Student: The target is a CPCC family cysteine-rich protein from Rheinheimera, with this sequence: MHLACPCCGFNTIEHQMYGSYMLCPICDWEDDQVQLANPCSRGGANHYSLAEEQMKFGKRVDIGTQLYKGYTRNHYWRPLNESELSFYRAQSKVEPWANKGIIDAGNVYWVSNS
The binder is a 79-residue minibinder, and its starting sequence is: GVDEKELKELLIEEADIRDAMLQQMRRFEAIMQERAEKGVADEPFSPEEERKLKRIEDNLKRLQGMLEEVLEKIEKVKQ

This is the structural model for those sequences.
């Protein structure tokens, strides 16, 4: 069972839950739950934020790419949009995001429910 | 008086940084615990283990710098 990488959307995360610190073999995103809870933060295992790394990766591999280096992409994966970025920046100023804890793999902001 | 909003935001940032540092220390401990359970605690680190440890070390150095900056800002606001 593979979860979609939050950064690149390919099904590379070989765990049932996020937060394992696994390195995505496609984009090198390190699976850090703190930076998933606060996607604009550089305060975690990755030098840059999730939002920054999504933008960098999107310049290398088009969002329409479905198969890359042997991995399929989650059809509902989407990068953060400006509305979501504004929300997370505001929330990080009113309470500690590190204490928000575990990201529920069945309901994550980088995979839309259709 | 004291800018209560700025102080609250800085204290939240401090807490987030300290938790991130704690999580990196827990990563280090988990690597050492796994080695002990496998009976290889006295052996050289594998290349993969060395890479993970280097990342943890680099992250802790960066997070320490971020923490020092936030603590300095907090000190200024309290004055």
């Amino acid at each position: 069972m593979h979860l979609a990488c939050p950064c690149c959307g390919f099904n590379t995360i070989e765990h049932q839950m996020y937060g394992s610190y696994m390195l995505c073999p496609i984009c090198d995103w390190e699976d850090d739950q703190v930076q998933l809870a606060n996607p604009c933060s550089r305060g975690g295992a990755n030098h840059y934020s999730l939002a920054e790394e999504q933008m960098k990766f999107g310049k290398r591999v088009d969002i329409g790419t479905q198969l890359y280096k042997g991995y399929t992409r989650n059809h509902y994966w989407r990068p953060l949009n400006e509305s979501e970025l504004s929300f997370y920046r505001a929330q990080s100023k009113v309470e500690p995001w590190a204490n928000k804890g575990i990201i529920d793999a069945g309901n994550v902001y980088w995979v839309s429910n259709s | 008086g004291v800018d209560e909003k700025e102080l609250k935001e800085l204290l939240i940032e401090e807490a987030d940084i300290r938790d991130a540092m704690l999580q990196q220390m827990r990563r280090f401990e988990a690597i050492m615990q796994e080695r002990a359970e496998k009976g290889v605690a006295d052996e050289p680190f594998s290349p993969e283990e060395e890479r993970k440890l280097k990342r943890i070390e680099d992250n802790l150095k960066r997070l320490q710098g971020m923490l020092e900056e936030v603590l300095e800002k907090i000190e200024k606001v309290k004055q």
Where does the binder sit?

Tutor: Two of its helices lie against the target. On helix 1, Glu9 rests on the target's Lys93, Ile12 on Val94, Glu95 and Pro96, Asp16 on Pro96, and Asp19 on Ala98. Asp16 also hydrogen-bonds to the backbone of Trp97 and Ala98. Arg27 lies against Tyr21 and forms a salt bridge with Glu30. On helix 2, Arg55 shares that salt bridge and touches Leu23, while Asn59, Arg62 and Leu63 meet the loop from Arg42 to His47. All of this, structures and rankings alike, is computed; nobody has measured binding. Each candidate is compared with the baseline, the best design so far, and replaces it only by ranking higher.

Student: Take isoleucine 12 to methionine with aspartate 19 to arginine. How does that candidate do?

Tutor: It ranks lower, so the baseline stays. Ile12 had covered Val94, Glu95 and Pro96, and Asp19 had touched Ala98; with both replaced, the model no longer places the binder reliably. Arginine's long, charged chain may suit small Ala98 poorly, but the two mutations can't be separated.

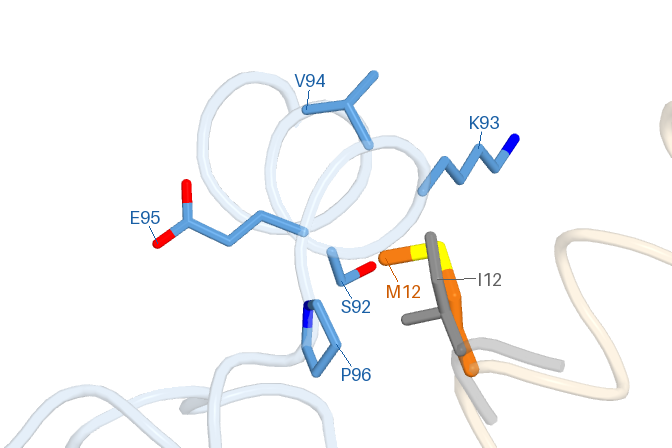
Isoleucine 12 to methionine near the target's Lys93, Val94, Glu95 and Pro96, with the old side chain gray, the new one orange and the target blue. Here and below, any dashes link polar atoms that lie close in one sampled model; the text counts only contacts that most of the models share.

Student: What about glutamate 9 to aspartate and arginine 55 to glycine?

Tutor: This one is predicted to bind far worse and is dropped. Glu9 had sat on the target's Lys93, and Arg55 had paired with Glu30 and touched Leu23. No trustworthy pose comes back. Glycine has no side chain to reach Glu30, a likely part of the problem, though the shorter acid at 9 may matter too.

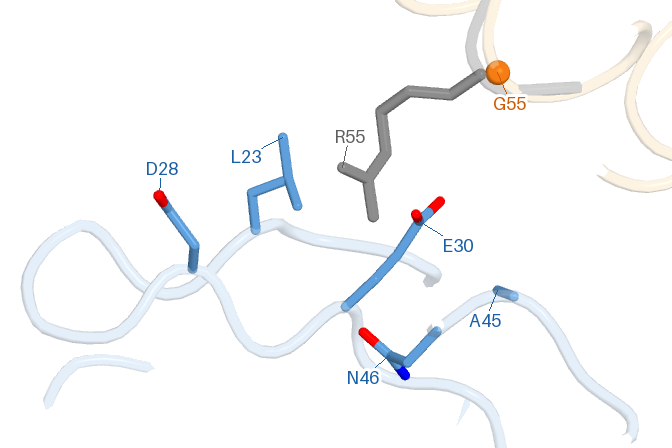
Arginine 55 to glycine, laid onto the earlier design's pose, near the target's Leu23 and Glu30.

Student: And glutamate 9 to arginine, arginine 51 to tyrosine and methionine 66 to leucine?

Tutor: Far lower again, with the baseline unchanged. Glu9 is the main contact of the three, lying on the target's Lys93; Arg51 only grazed Leu23, and Met66 only grazed Arg42 and Gly43. The new contacts can't be read with confidence. Arginine 9 would probably repel Lys93, since both are positive, but the group was tested together.

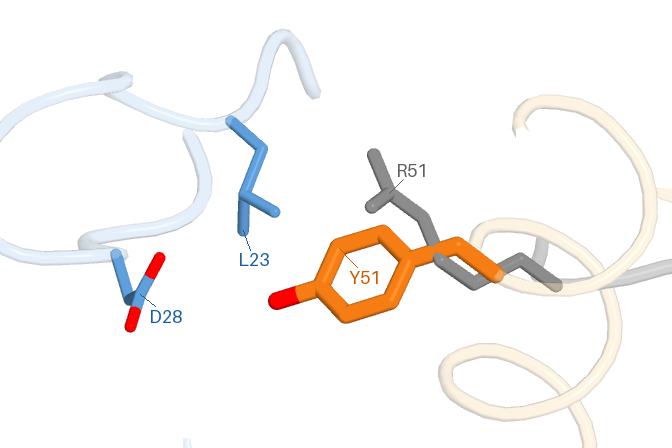
Arginine 51 to tyrosine near the target's Leu23 and Asp28.

Student: Next, alanine 15 to asparagine and arginine 62 to lysine.

Tutor: The candidate ranks far lower and is set aside. Ala15 had little more than a glancing touch on Pro96, whereas Arg62 hydrogen-bonded to the backbone of Arg42 and Gly44 and rested on His47. The model can't settle the altered binder. Lysine keeps the positive charge but has fewer hydrogen-bonding groups than arginine, which may cost it here.

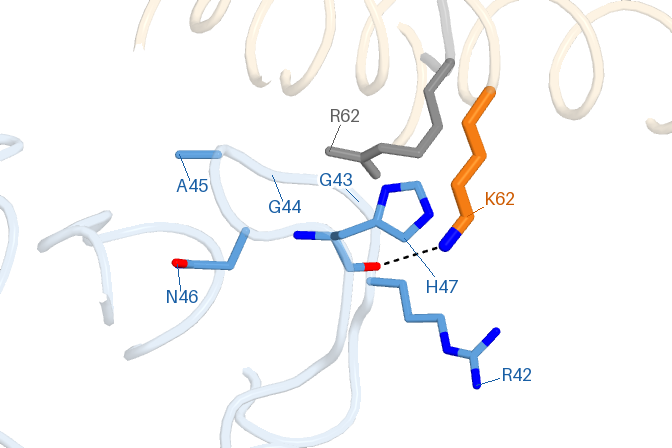
Arginine 62 to lysine near the target's Arg42, Gly44 and His47.

Student: Now aspartate 16 to asparagine, alanine 20 to serine, arginine 55 to lysine and lysine 61 to glutamate.

Tutor: This candidate is predicted to bind better, and all four mutations enter the baseline. Asn16 keeps the hydrogen bonds to the backbone of Trp97 and Ala98 and now lies against both residues as well as Pro96. Ser20 hydrogen-bonds to the backbone of Gly43, which Ala20 merely brushed; a polar side chain probably helps there. Lys55 holds the Glu30 salt bridge but leaves Leu23, Asn59 loses its hydrogen bond to Ala45, and residue 61 has no steady contact either way. The gain belongs to the group.

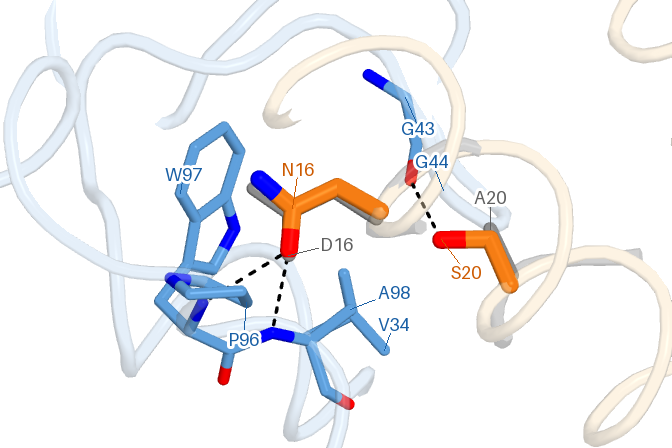
Aspartate 16 to asparagine and alanine 20 to serine near the target's Gly43, Pro96, Trp97 and Ala98.

Student: From there, glutamate 9 to aspartate, serine 20 to alanine, arginine 27 to threonine and leucine 63 to methionine?

Tutor: It ranks far lower, so none is kept. The baseline had Glu9 on Lys93, Ser20 bonded to Gly43, Arg27 on Tyr21 and paired with Glu30, and Leu63 on Gly43. None of these can be traced reliably afterwards. Uncharged threonine can't form the salt bridge with Glu30, a probable contributor among four.

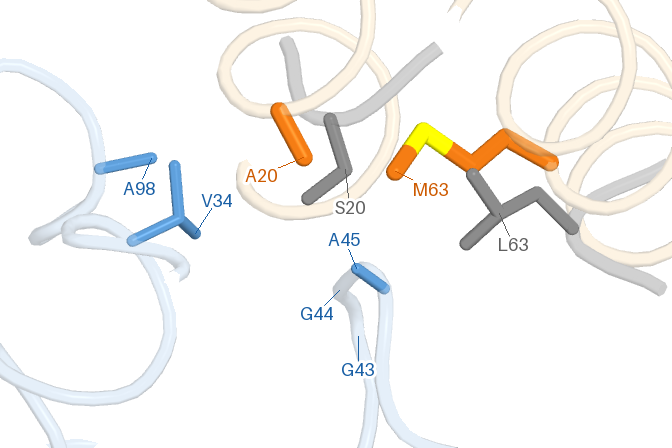
Serine 20 to alanine and leucine 63 to methionine near the target's Gly43, Gly44 and Ala45.

Student: How about isoleucine 12 to methionine, serine 20 to asparagine and methionine 66 to alanine?

Tutor: Predicted binding is far worse, and the baseline stands. Ile12 covered Val94, Glu95 and Pro96, while Ser20 and Met66 both met Gly43. The model offers no dependable replacement contacts. Alanine 66 is much smaller than methionine and may leave Gly43 less covered, but no single mutation can be blamed.

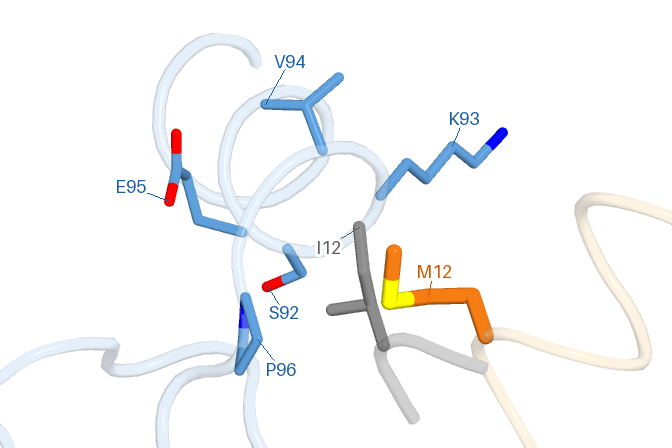
Isoleucine 12 to methionine near the target's Val94, Glu95 and Pro96.

Student: Then arginine 27 to isoleucine with arginine 62 to tyrosine?

Tutor: Far lower, and not carried forward. Arg27 had paired with the target's Glu30 beside Tyr21; Arg62 had bonded to the backbone of Arg42 and Gly44 and covered His47. Their replacements have no well-defined place. Isoleucine can't answer Glu30's negative charge, which likely hurts, although the effect of tyrosine 62 is mixed in.

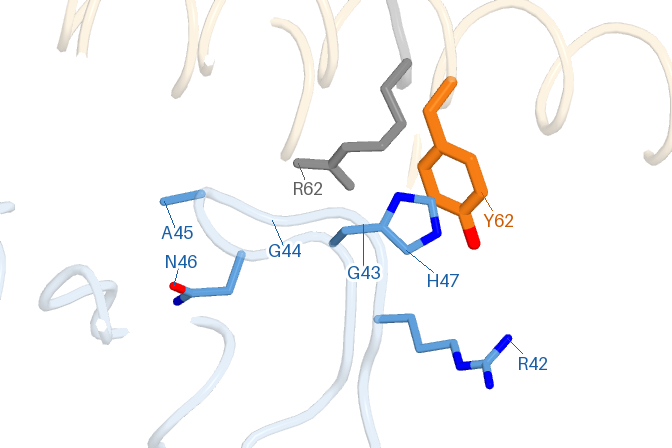
Arginine 62 to tyrosine near the target's Arg42, Gly44 and His47.

Student: Asparagine 16 to glutamate, arginine 27 to glutamine and arginine 62 to lysine?

Tutor: That candidate also ranks far lower and is discarded. It alters Asn16 at Pro96, Trp97 and Ala98, Arg27 at Tyr21 and Glu30, and Arg62 at the Arg42 to His47 loop. The prediction is too uncertain to show what replaces those contacts. Glutamate is longer than asparagine and charged, so it may fit less well by Trp97 and Ala98.

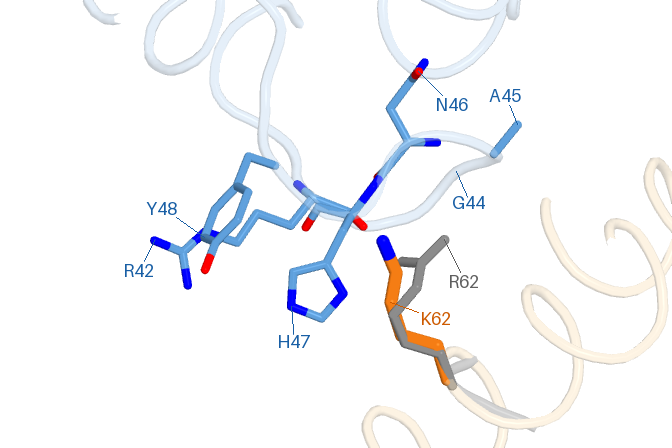
Arginine 62 to lysine, laid onto the earlier design's pose, near the target's Arg42, Gly44 and His47.

Student: Serine 20 to threonine, arginine 27 to isoleucine, arginine 62 to tyrosine and leucine 63 to phenylalanine?

Tutor: The prediction is far worse binding, and the baseline is untouched. Ser20 and Leu63 both met Gly43, Arg27 paired with Glu30, and Arg62 held the loop's backbone. Once again the interface can't be modelled with confidence. Phenylalanine may be too bulky beside Gly43, but with four mutations that remains a guess.

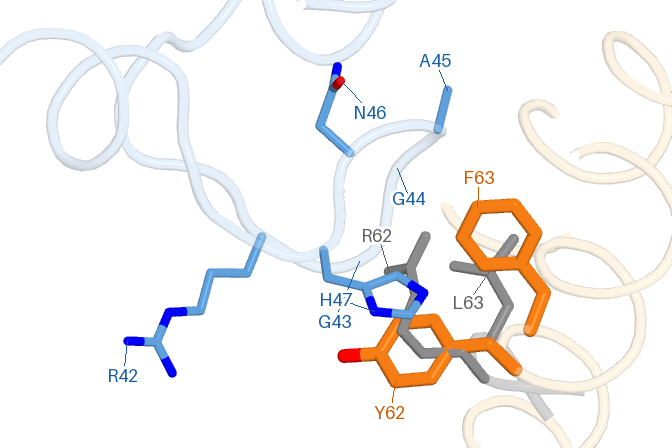
Arginine 62 to tyrosine and leucine 63 to phenylalanine near the target's Gly43, Gly44 and His47.

Student: What of lysine 8 to alanine, glutamine 23 to valine, glutamine 24 to isoleucine and arginine 27 to tyrosine?

Tutor: Far lower, so all four are dropped. Gln23 had rested on Val34 and hydrogen-bonded to the backbone of Ala98, and Arg27 had its Tyr21 and Glu30 contacts; Lys8 and Gln24 were only marginal. The new arrangement is unresolved. Valine can't replace glutamine's side-chain hydrogen bond, one plausible loss among several.

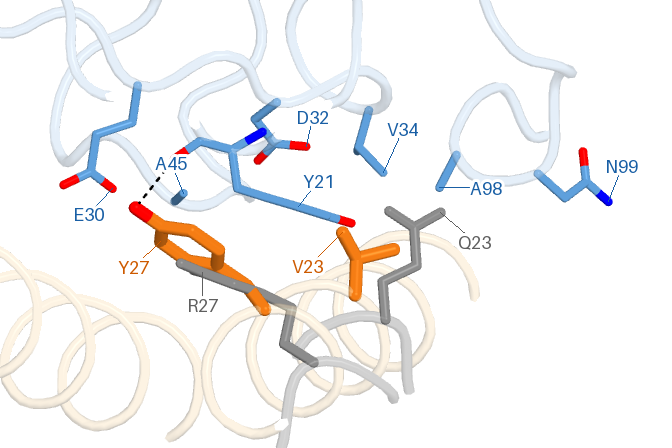
Glutamine 23 to valine and arginine 27 to tyrosine near the target's Tyr21, Glu30, Val34 and Ala98.

Student: Isoleucine 17 to leucine and lysine 55 to arginine, which restores the starting residue?

Tutor: It ranks higher, and both mutations join the baseline. Arg55 keeps the salt bridge to Glu30 that Lys55 had, as its positive charge would suggest. Leu17 now just reaches Gly43, where Ile17 had no steady contact, and the unchanged Asn59 regains its hydrogen bond to the backbone of Ala45. Which mutation deserves the credit is unclear.

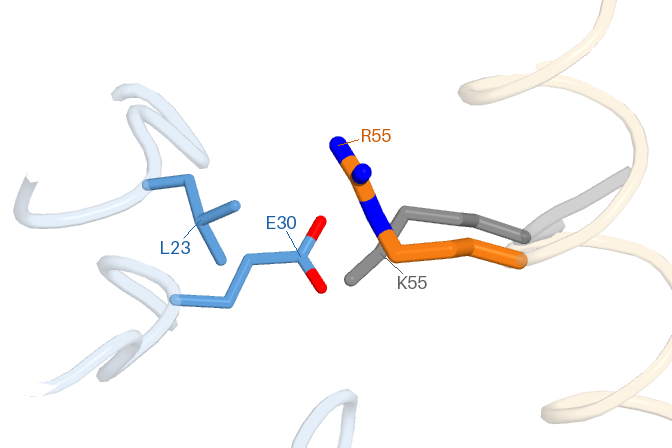
Lysine 55 to arginine near the target's Leu23 and Glu30.

Student: Lysine 8 to leucine, glutamate 9 to asparagine, isoleucine 12 to arginine and glutamine 24 to threonine?

Tutor: This is predicted to bind far worse and isn't kept. Here the contacts can be followed: Asn9 and Arg12 only skim the Lys93 to Pro96 stretch, and residues 8 and 24 lose their slight touches. Asn16 and Gln23 also lose hydrogen bonds to Ala98, while Arg62 gains one to Asn46. Arginine 12 probably swaps a good nonpolar contact for a positive charge near Lys93.

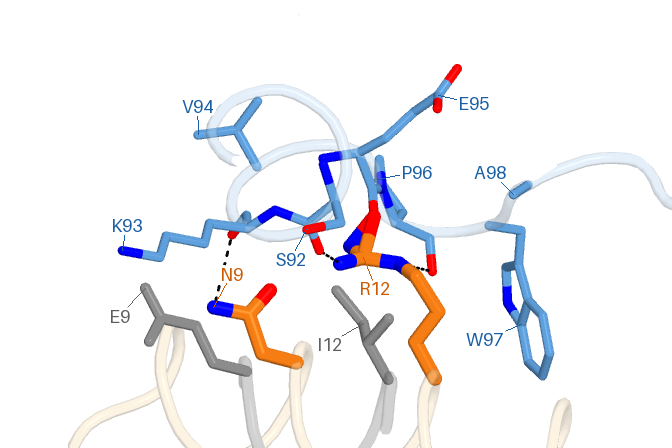
Glutamate 9 to asparagine and isoleucine 12 to arginine near the target's Lys93, Val94, Glu95 and Pro96.

Student: Lysine 8 to glutamate, glutamine 23 to isoleucine and arginine 62 to leucine?

Tutor: Far lower; the baseline holds. Gln23 had bonded to the backbone of Ala98, and Arg62 to that of Arg42 and Gly44 while covering His47. Lys8 hardly met Val94. The model finds no convincing pose for the trio. Leucine's nonpolar side chain can't make Arg62's hydrogen bonds, a likely but unisolated cost.

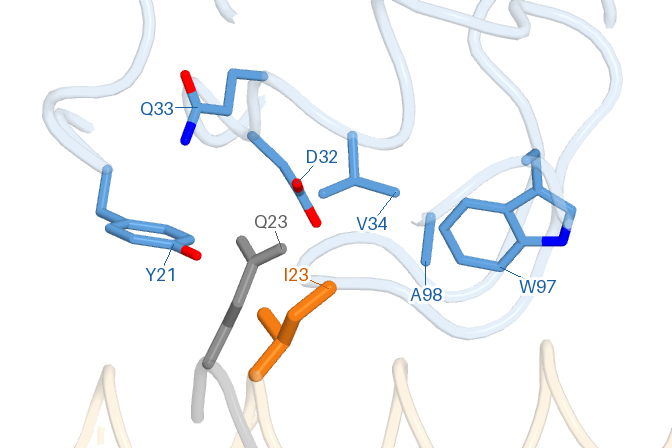
Glutamine 23 to isoleucine near the target's Val34, Trp97 and Ala98.

Student: Aspartate 19 to valine and phenylalanine 28 to tyrosine?

Tutor: The candidate is predicted to bind better, and the baseline takes on both. Asp19 had only skimmed Ala98 and Asn99; Val19 lies firmly against them, perhaps because a nonpolar side chain suits Ala98. Gln23 loses its hydrogen bond to Ala98 in exchange. Residue 28 has no steady target contact before or after, so its share is unknown.

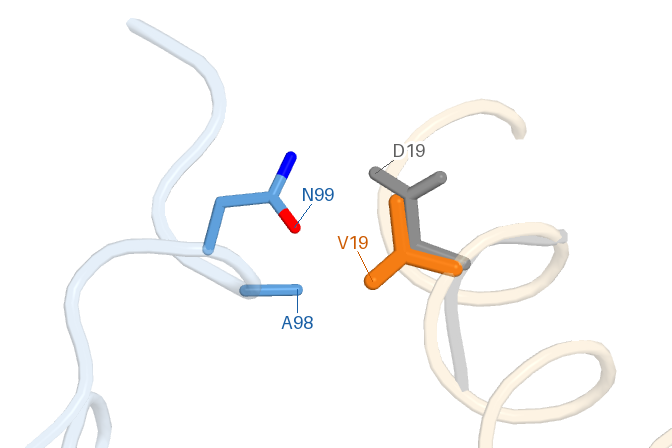
Aspartate 19 to valine near the target's Ala98 and Asn99.

Student: Glutamate 9 to leucine, asparagine 16 to aspartate, arginine 55 to glutamine and leucine 63 to phenylalanine?

Tutor: It ranks far lower and is rejected. The whole binder shifts. Leu9 only grazes Ser92 and Lys93, Asp16 loses its hydrogen bonds to Trp97 and Ala98, and Phe63 moves from Gly43 to Gly44 and Ala45. Gln55 hydrogen-bonds to Glu30 and to the backbone of Tyr21, yet, being neutral, it can't form a salt bridge; Arg27 loses its own as well. New contacts from Leu17 and Gln24 don't make up the difference.

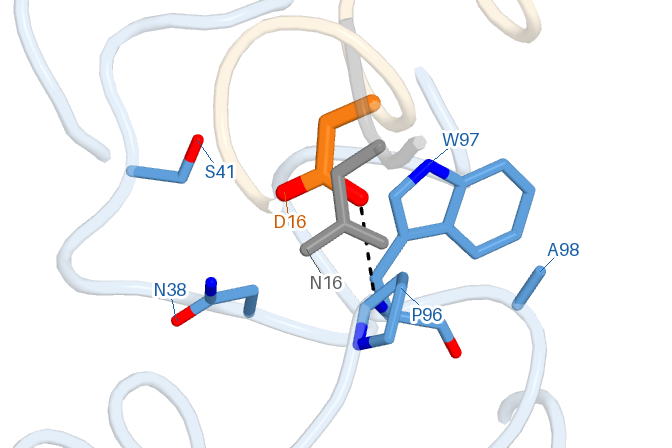
Asparagine 16 to aspartate near the target's Pro96, Trp97 and Ala98.

Student: Alanine 15 to glycine, arginine 27 to lysine, leucine 63 to glutamine and methionine 66 to leucine?

Tutor: Predicted binding is far worse, so the baseline remains. Lys27 keeps both the Tyr21 contact and the Glu30 salt bridge, and Leu66 touches the target much as Met66 did. Gly15 loses a faint touch on Pro96, and Gln63 only skims Gly43, Gly44 and Ala45. Polar glutamine may be a poor stand-in for leucine, but these contacts don't fully explain so large a drop, especially as Arg55 and Arg62 gain some.

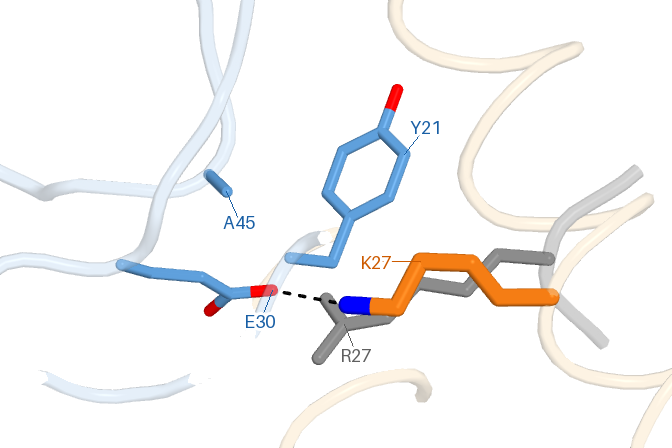
Arginine 27 to lysine near the target's Tyr21 and Glu30.

Student: Aspartate 42 to asparagine, glutamate 48 to alanine and glutamate 68 to aspartate?

Tutor: This candidate ranks higher, and all three mutations are adopted. Residue 42 is in the loop between the helices, and 48 and 68 are on helix 2. None has a steady target contact before or after, so the contacts don't explain the gain.

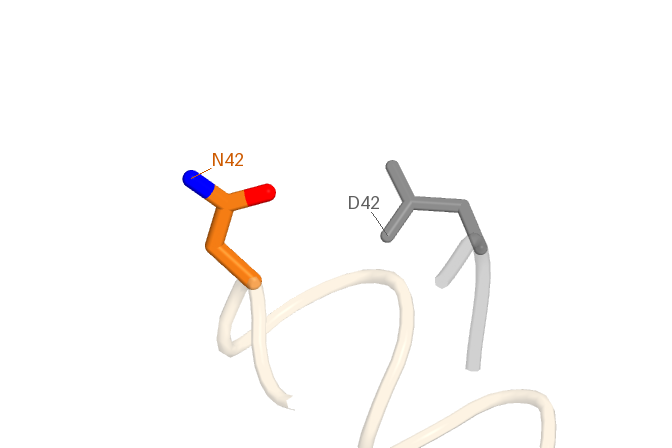
Aspartate 42 to asparagine, with the old binder laid onto the new pose and no target residue close enough to be drawn.

Student: Which design is best overall?

Tutor: That last candidate, which is predicted to bind far better than the starting design. Its sequence is: GVDEKELKELLIEEANLRVSMLQQMRRYEAIMQERAEKGVANEPFSPAEERKLKRIEDNLERLQGMLDEVLEKIEKVKQ

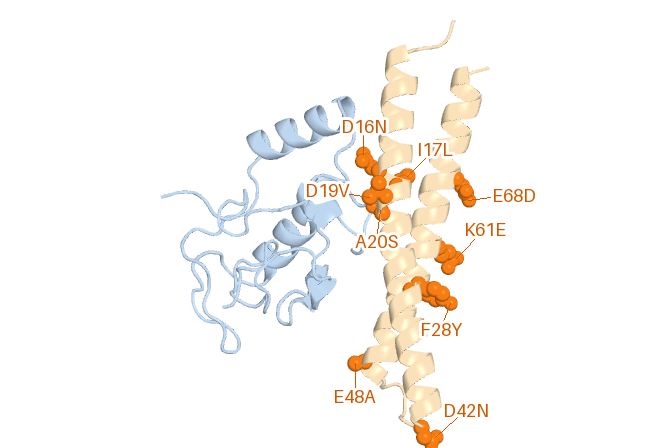
The whole complex, with the target pale blue, the binder pale orange and the side chains that differ from the start as orange spheres.

Student: So what does this target want from a binder?

Tutor: The predictions favor a positive side chain at 55, arginine or lysine, facing the target's Glu30, with arginine at 27 beside it. They favor arginine at 62 for the Arg42 to His47 loop; lysine, tyrosine and leucine there all appeared in candidates that rank lower. Near Lys93 to Pro96, they favor acidic Glu9 and nonpolar Ile12, and positive charge at either looks risky. Toward Trp97 to Asn99, asparagine at 16 and valine at 19 look best. Around Gly43, small polar Ser20 and nonpolar Leu63 do well, and Asn59 adds a hydrogen bond to Ala45. Glutamines 23 and 24 are best left polar. Avoid neutral residues opposite Glu30 and changes to several contact positions at once. Since every candidate combined mutations, these are leanings about positions, not proof for any one of them.